Nanobody design against a DUF2170 family protein

The starting design was a 113-residue nanobody (VHH), modelled with all three CDR loops against a mostly helical surface of its target, a DUF2170 family protein. All structures and binding effects described here were model predictions, and experiments might show something different.

Target sequence: MDAVLQQRISEAGQRLAGQLGAFDVARIPGEVVVFKVEITGREELPIFITQADSQILCICYLWTESDIAPSRRTALLEAMLDLNIAIPLSSFGRIGDKYLIYGALACEAGADDLAQDLLALSDNAVDALEAMAEYLH

Starting nanobody: QVQLVESGGGLVQPGRSLRLSCAASGYIGDFFRLAWYRQAPGKQRELVASIFSNGNTNYADSVKGRFTISRDNGKNTVYLQMNSLKPEDTAVYYCNVNRHYYWGQGTQVTVSS

A model of the two together, with the target as the first chain:
Amino acid sequence: MDAVLQQRISEAGQRLAGQLGAFDVARIPGEVVVFKVEITGREELPIFITQADSQILCICYLWTESDIAPSRRTALLEAMLDLNIAIPLSSFGRIGDKYLIYGALACEAGADDLAQDLLALSDNAVDALEAMAEYLH
Amino acid sequence: QVQLVESGGGLVQPGRSLRLSCAASGYIGDFFRLAWYRQAPGKQRELVASIFSNGNTNYADSVKGRFTISRDNGKNTVYLQMNSLKPEDTAVYYCNVNRHYYWGQGTQVTVSS
């Protein structure tokens, strides 16, 4: 499981050459299998990839509650819900006090599907920060 | 599947204005990011302006204050108003959706005395 997913992530990075910078894929130590993907030129927006029972989940963290201007919080949350329809292959979410954008894939997804999802996720993360900047400190 | 068709390009003198249009075959209100890019001969394609579905815009430094991107969801059209044109603005201009998803065929803008 772990070696197969890691190989698919590395293959996805090779297929994205010319569109994104190189992938640096590392397994994060711990009981849950998590891979950290750092992309050259976008190191401030690493992608975390894990496999749950029913899906592969790719996550990029964007901001925290403390980054949100208090007077604009409701507008930000409504904008995130509205944009979830418009954003291709990715959606906003929250875990605790951390806001993120994520994509989900079937467990048997191949390197082509993973490459498509990771390209979209990385681009959407950059674009989300730009699109939502007015709501943040 | 969305098709994008640019229009409004042409030959103009420096200091003049042009308005580019990009007609889409699908509803553009569903798209997160709409953009204009340009490519001069022998150069890489570069971002000119982008507009997000929440209305926020970004511009390349070389066009700030002169160019304005806008969208009309009712007409499924994205516009680029280009004022105070310079010879350096000469390029093929491309309409784009979501960076890699959809590209138009391009429209030539030539600024020359």

Residues are numbered sequentially along each chain, without an antibody numbering scheme. In CDR1, Phe32 lay on a largely hydrophobic target patch around Leu83 and Ile87, and Arg33 formed a salt bridge with target Asp127. CDR2 met target Glu130 and Ala131 through Phe52 and nearby asparagines. In CDR3, Arg99 also paired with target Asp127, while His100 hydrogen-bonded to target Asp123. Each step was made from, and compared with, the best design so far, called the reference.

1. F32L, N98V and Y101N were tried together. Binder Phe32 had rested on target Leu83, Ala86, Ile87, Asp127 and Ala131, and binder Asn98 and Tyr101 on target Pro88. The combination was predicted to impair binding severely. No reliable pose emerged. Leucine may have been too small for the patch, but its effect could not be separated from the CDR3 mutations.

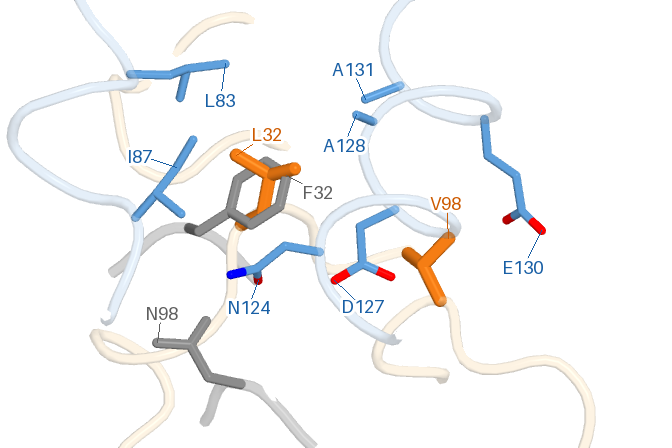
F32L and N98V near target Leu83, Ile87 and Asp127, with old side chains in gray, new ones in orange and target residues in blue. Only one of the repeated predictions is pictured each time, with dashes for its possible hydrogen bonds; the text follows the consensus of the predictions, so the two can differ.

2. N54F replaced a CDR2 asparagine that had hydrogen-bonded to the backbone of target Ala131. Predicted binding was greatly impaired, and the nanobody could not be placed with confidence. A phenyl ring cannot supply that hydrogen bond, and in this setting it apparently offered too little in return.

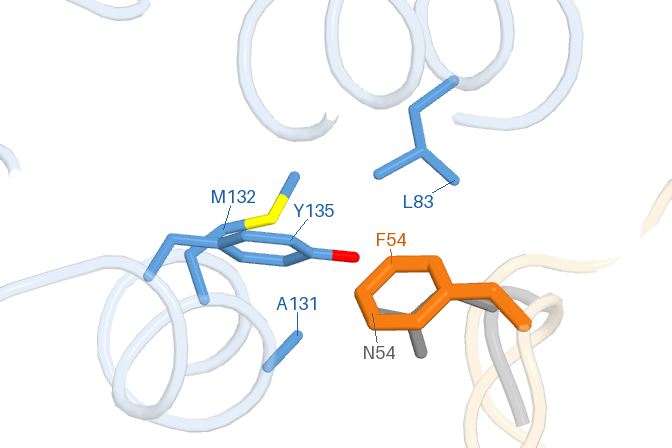
N54F beside target Leu83, Ala131, Met132 and Tyr135.

3. This step combined F32W, N54F and H100S. Binder Phe32 had covered the hydrophobic patch, Asn54 had bonded to the target backbone, and His100 had touched target Leu119 and bonded to Asp123. The set was predicted to improve binding and became the reference. Trp32 kept the earlier packing, reached target Ala128 and hydrogen-bonded to target Asn124, as an indole NH can and a phenyl ring cannot. Phe54 lay against target Ala79, Leu83, Ala131, Met132 and Tyr135, while Ser100 held target Asp123 through both backbone and side chain. Target Glu130 exchanged binder Asn58 for Arg33 and Ser50 as partners. Given step 2, F32W, H100S or both probably made the difference.

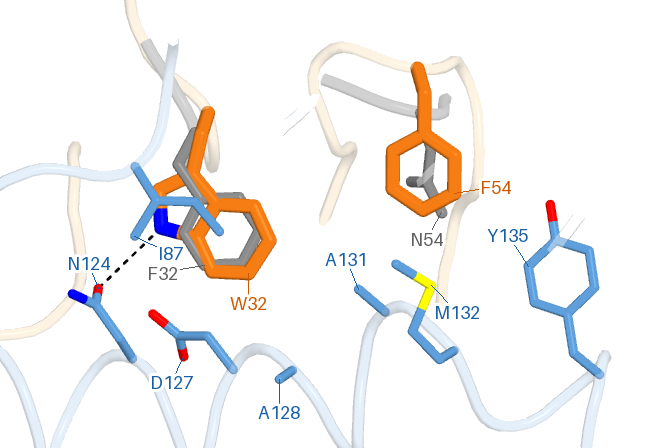
F32W and N54F with target Ile87, Asn124, Ala128, Met132 and Tyr135.

4. S53P altered a CDR2 serine that only grazed target Leu83 and Ala86. The mutation was predicted to impair binding. Proline settled on target Leu83, but binder Trp32 lost its bond to target Asn124, and binder Phe54 left target Ala131 and Met132 while gaining Asp82. The stiffer loop may have gained local packing at its neighbours' expense.

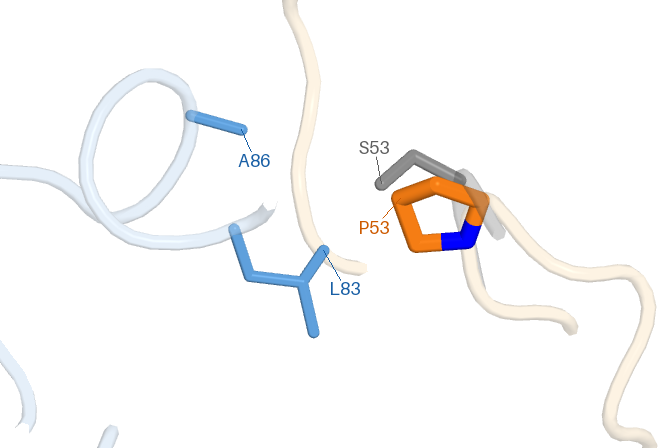
S53P next to target Leu83 and Ala86.

5. W32V, S50N and F52N changed the binder's tryptophan on the hydrophobic patch, its serine bonded to target Glu130, and its phenylalanine on target Asp127, Glu130 and Ala131. A large impairment of binding was predicted, with no dependable pose. Removing both aromatic rings plausibly stripped away much of the buried surface, although no single mutation could be blamed.

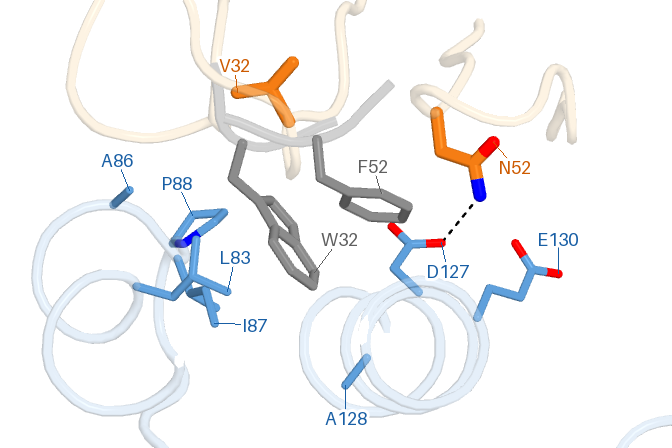
W32V and F52N among target Leu83, Ile87, Asp127 and Glu130.

6. N98G removed a CDR3 side chain that now only brushed target Pro88 and Asp123. Binding was predicted to improve, and Gly98 joined the reference. The glycine itself hardly met the target, but binder Ser100 gained a hydrogen bond to target Arg42. Some packing was lost, that of Trp32 on target Ala86 and of Phe54 on target Met132 and Tyr135. The benefit was probably indirect, with glycine's backbone freedom letting CDR3 settle more comfortably.

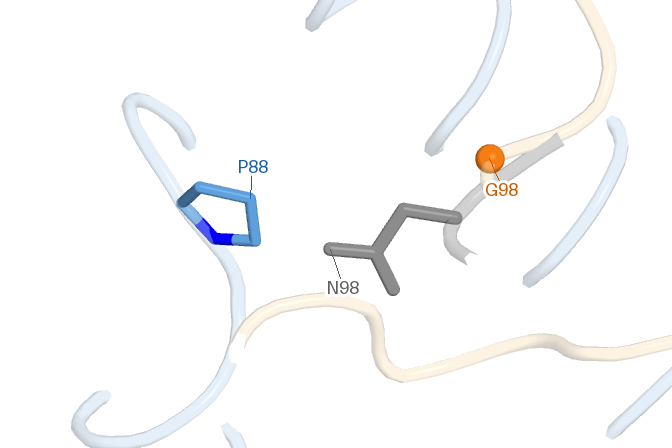
N98G near target Pro88.

7. R33K exchanged one positive side chain for another where binder Arg33 had formed salt bridges with target Asp127 and Glu130. It was predicted to impair binding sharply. Lysine kept those bridges, while binder Ser100 lost its bond to target Arg42 and binder Asn58 gained one to the backbone of target Glu130. These contacts did not explain so large an effect, though arginine's flat guanidinium group may have spanned the carboxylates with better geometry.

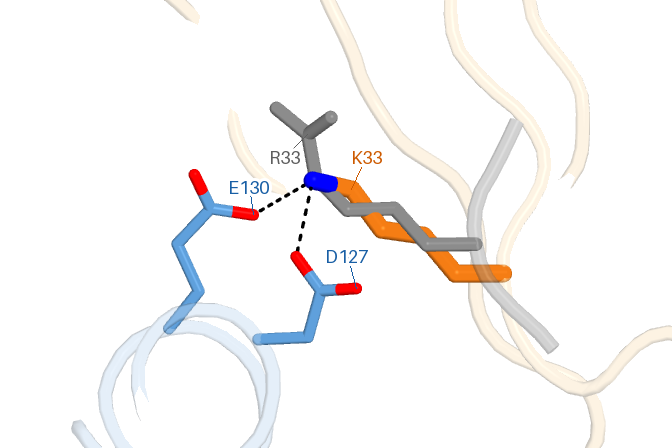
R33K facing target Asp127 and Glu130.

8. D30K, F52Y and S53Y came as a set. Binder Asp30 and Ser53 had lightly touched target Pro88 and Leu83, respectively, and Phe52 had lain on target Asp127, Glu130 and Ala131. Together they strongly impaired predicted binding. Tyr52 kept the packing and hydrogen-bonded to target Glu130, which lost its bond to binder Ser50. Tyr53 leaned on target Ala86, and Lys30 scarcely reached it. The new hydrogen bond thus seemed only a trade, and the contacts left the size of the loss unexplained.

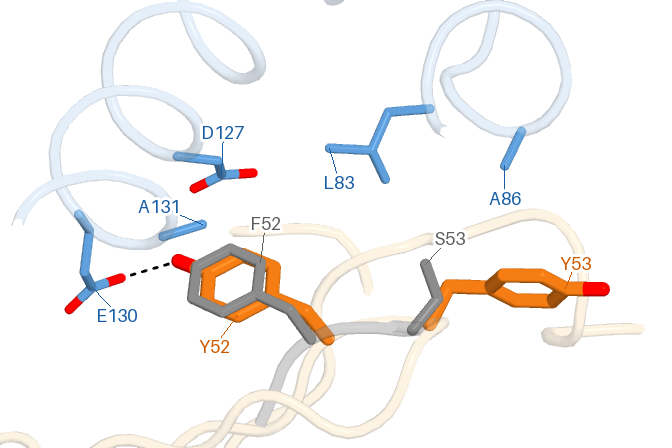
F52Y and S53Y with target Leu83, Ala86, Asp127, Glu130 and Ala131.

9. S53P was made on the reference carrying Gly98, in which binder Ser53 just skimmed target Leu83. Here it was predicted to improve binding, and it was carried forward. Proline packed against target Leu83 as in step 4, but no contacts were lost elsewhere. The two backgrounds differed only by N98G, suggesting that the change in CDR3 let the interface accommodate a more rigid CDR2.

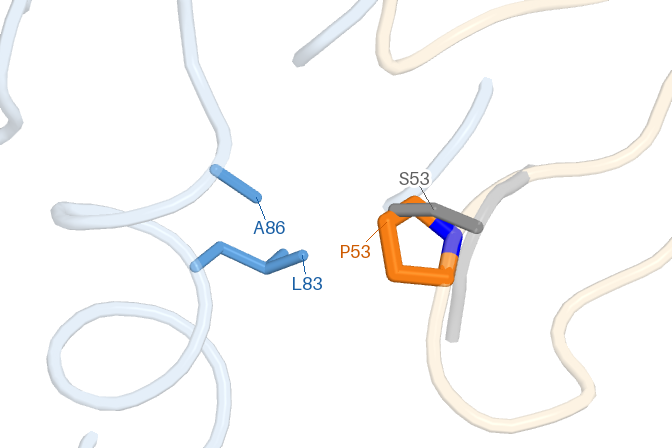
S53P beside target Leu83 and Ala86.

10. W32S, R33K and S100D were introduced together. Binder Trp32 had filled the hydrophobic patch, Arg33 had bridged target Asp127 and Glu130, and Ser100 had bonded to target Gln19, Arg42 and Asp123. The prediction was for heavily impaired binding, and no trustworthy pose was found. R33K had already been costly alone. In addition, Ser32 probably left the patch uncovered, and Asp100 may have repelled target Asp123.

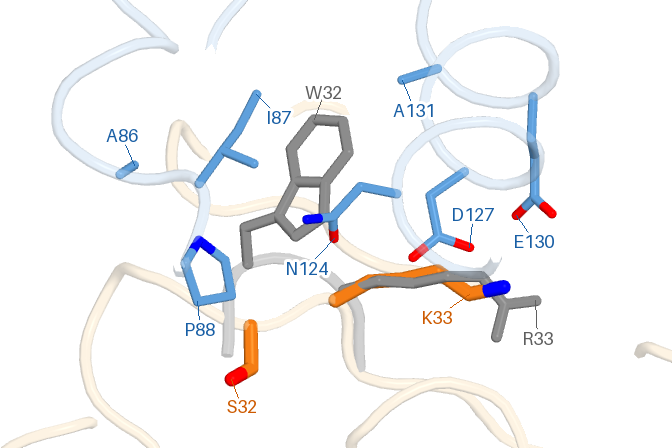
W32S and R33K, with the variant laid onto the earlier design's pose, near target Ile87, Asn124, Asp127 and Glu130.

11. D30K, R99L and Y101R redistributed the binder's charges. Asp30 had grazed target Pro88, and Tyr101 had rested on target Leu119. Arg99, though close to the like charge of target Arg42, had lain along target Asp123 and Val126 and paired with Asp127 and Glu130. These mutations were predicted to impair binding greatly. The pose was too uncertain to read, but losing the Arg99 salt bridges was one plausible cause.

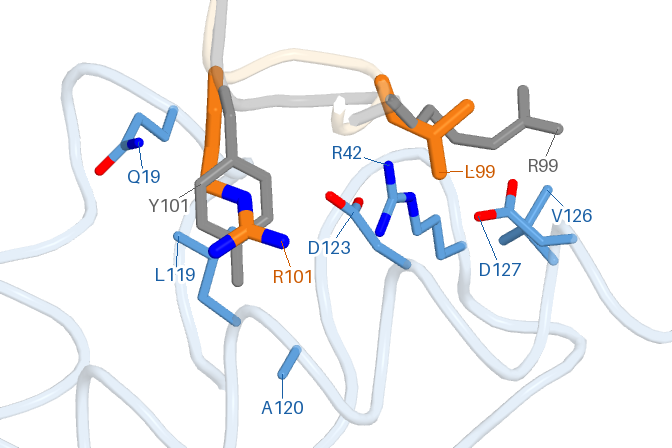
R99L and Y101R, with the variant laid onto the earlier design's pose, near target Arg42, Leu119, Asp123 and Asp127.

12. W32F, P53S and S100H restored three starting residues. Trp32 had covered the patch and bonded to target Asn124, Pro53 had touched target Leu83, and Ser100 had bonded to target Gln19, Arg42 and Asp123. Modelled binding was severely impaired, with no convincing placement. The variant amounted to the starting design plus N54F and N98G. Like step 2, it suggested that a design bearing Phe54 needed support from Trp32, Ser100 or both.

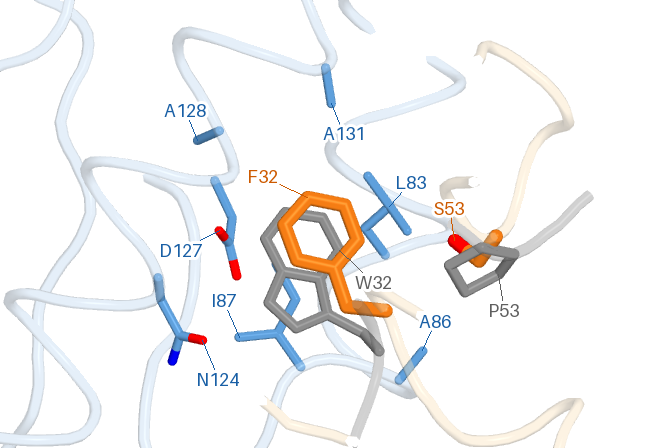
W32F and P53S among target Leu83, Ala86, Ile87 and Asn124.

13. R33L put a neutral, branched side chain in place of the binder arginine paired with target Asp127 and Glu130. This was predicted to impair binding drastically, and the complex could not be modelled reliably. Leucine presumably left the carboxylates short of a partner. Together with step 7, the result pointed to a need for arginine's shape as well as its charge.

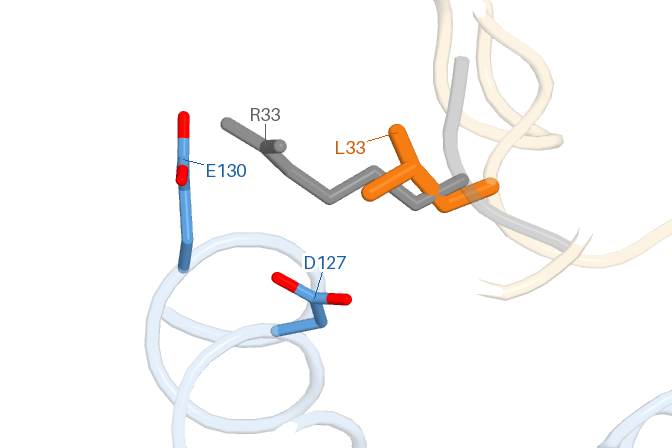
R33L opposite target Asp127 and Glu130.

14. S50T added a methyl group to the binder serine that hydrogen-bonded to target Glu130. Predicted binding was impaired. Threonine kept the bond and no other contact changed, so the contacts offered no explanation. The branched side chain may simply have fitted less easily.

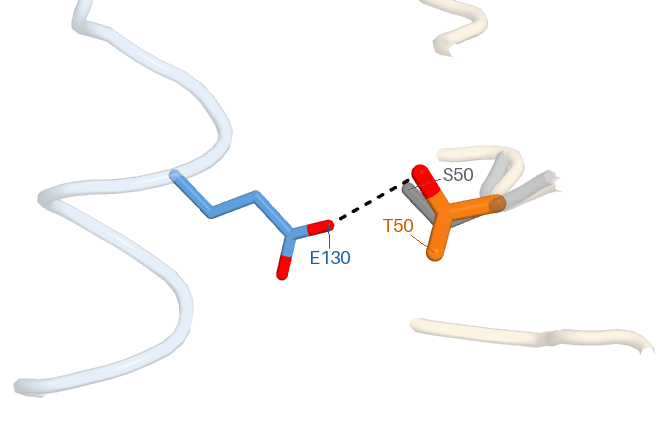
S50T next to target Glu130.

15. S50R, F54T and S100R were combined. Binder Ser50 had bonded to target Glu130, Phe54 had rested on target Asp82 and Leu83, and Ser100 had bonded to target Gln19, Arg42 and Asp123. The variant was predicted to impair binding by a wide margin. Arg50 and Arg100 formed salt bridges with target Glu130 and Asp123, respectively, but binder Arg33 and Arg99 lost theirs to Glu130. Arg100 also approached the positive target Arg42, and Thr54 made only glancing contacts. The added arginines seemed to disturb an acidic surface that already had partners.

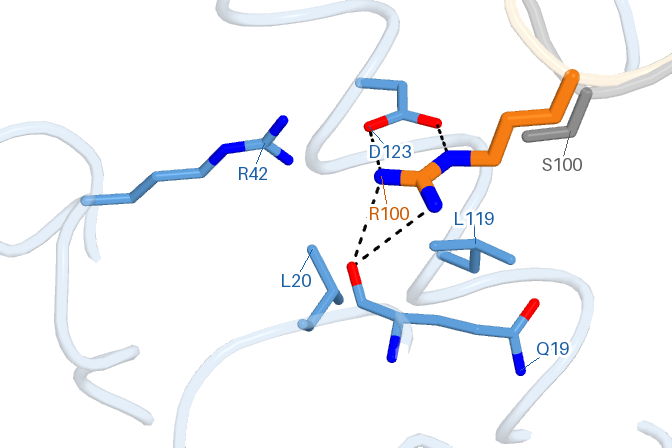
S100R, with the old binder laid onto the new pose, near target Gln19, Arg42, Leu119 and Asp123.

16. N56F replaced a CDR2 asparagine bonded to the backbone of target Ala131. Binding was predicted to be essentially unchanged, and the reference was kept. Phe56 lay on target Ala79, Met132 and Tyr135. Binder Trp32 lost its packing on target Ala131 but bonded to Asp127, and binder Asn58 bonded to the backbone of target Glu130. Gains and losses apparently cancelled.

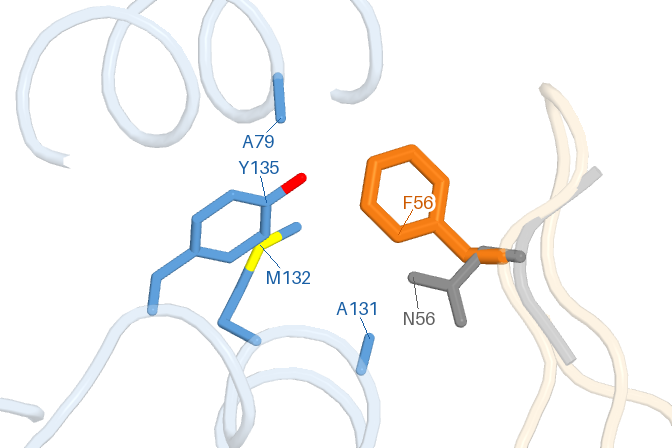
N56F with target Ala79, Ala131, Met132 and Tyr135.

The best design overall came from step 9 and carried F32W, S53P, N54F, N98G and H100S. It was predicted to bind far better than the starting nanobody, and its interface was modelled with confidence.

Final nanobody: QVQLVESGGGLVQPGRSLRLSCAASGYIGDFWRLAWYRQAPGKQRELVASIFPFGNTNYADSVKGRFTISRDNGKNTVYLQMNSLKPEDTAVYYCNVGRSYYWGQGTQVTVSS

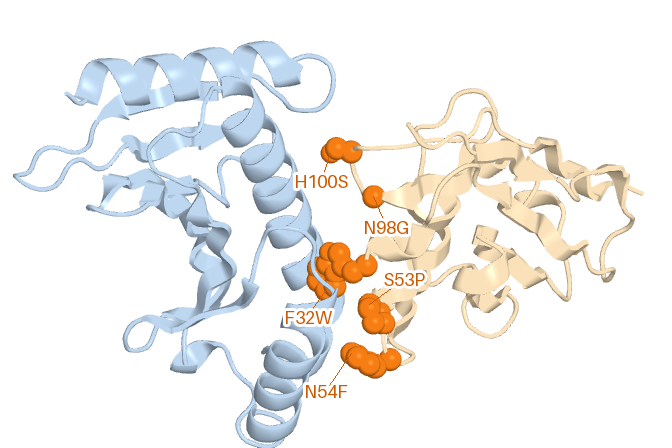
The whole final complex, with the target in pale blue, the binder in pale orange and side chains that differ from the start as orange spheres.

On the target's hydrophobic patch around Leu83, Ile87 and Ala128, the predictions favored a large aromatic residue at binder position 32, with tryptophan also bonding to target Asn124. Binder Phe52, Pro53 and Phe54 extended the packing, although proline helped only once Gly98 was present. Along the target's acidic stretch of Asp123, Asp127 and Glu130, they favored arginine at binder positions 33 and 99 and small, hydrogen-bonding serines at 50 and 100. Single mutations supported Arg33, Ser50, Pro53 and Gly98, whereas the other preferences rested on combined changes. Binder position 56 accepted either asparagine or phenylalanine. The predictions argued against replacing Arg33, even with lysine, and against enlarging Ser50. They also disfavored combinations that shrank the aromatic core, removed Arg99 or crowded more arginines around target Glu130 and Arg42.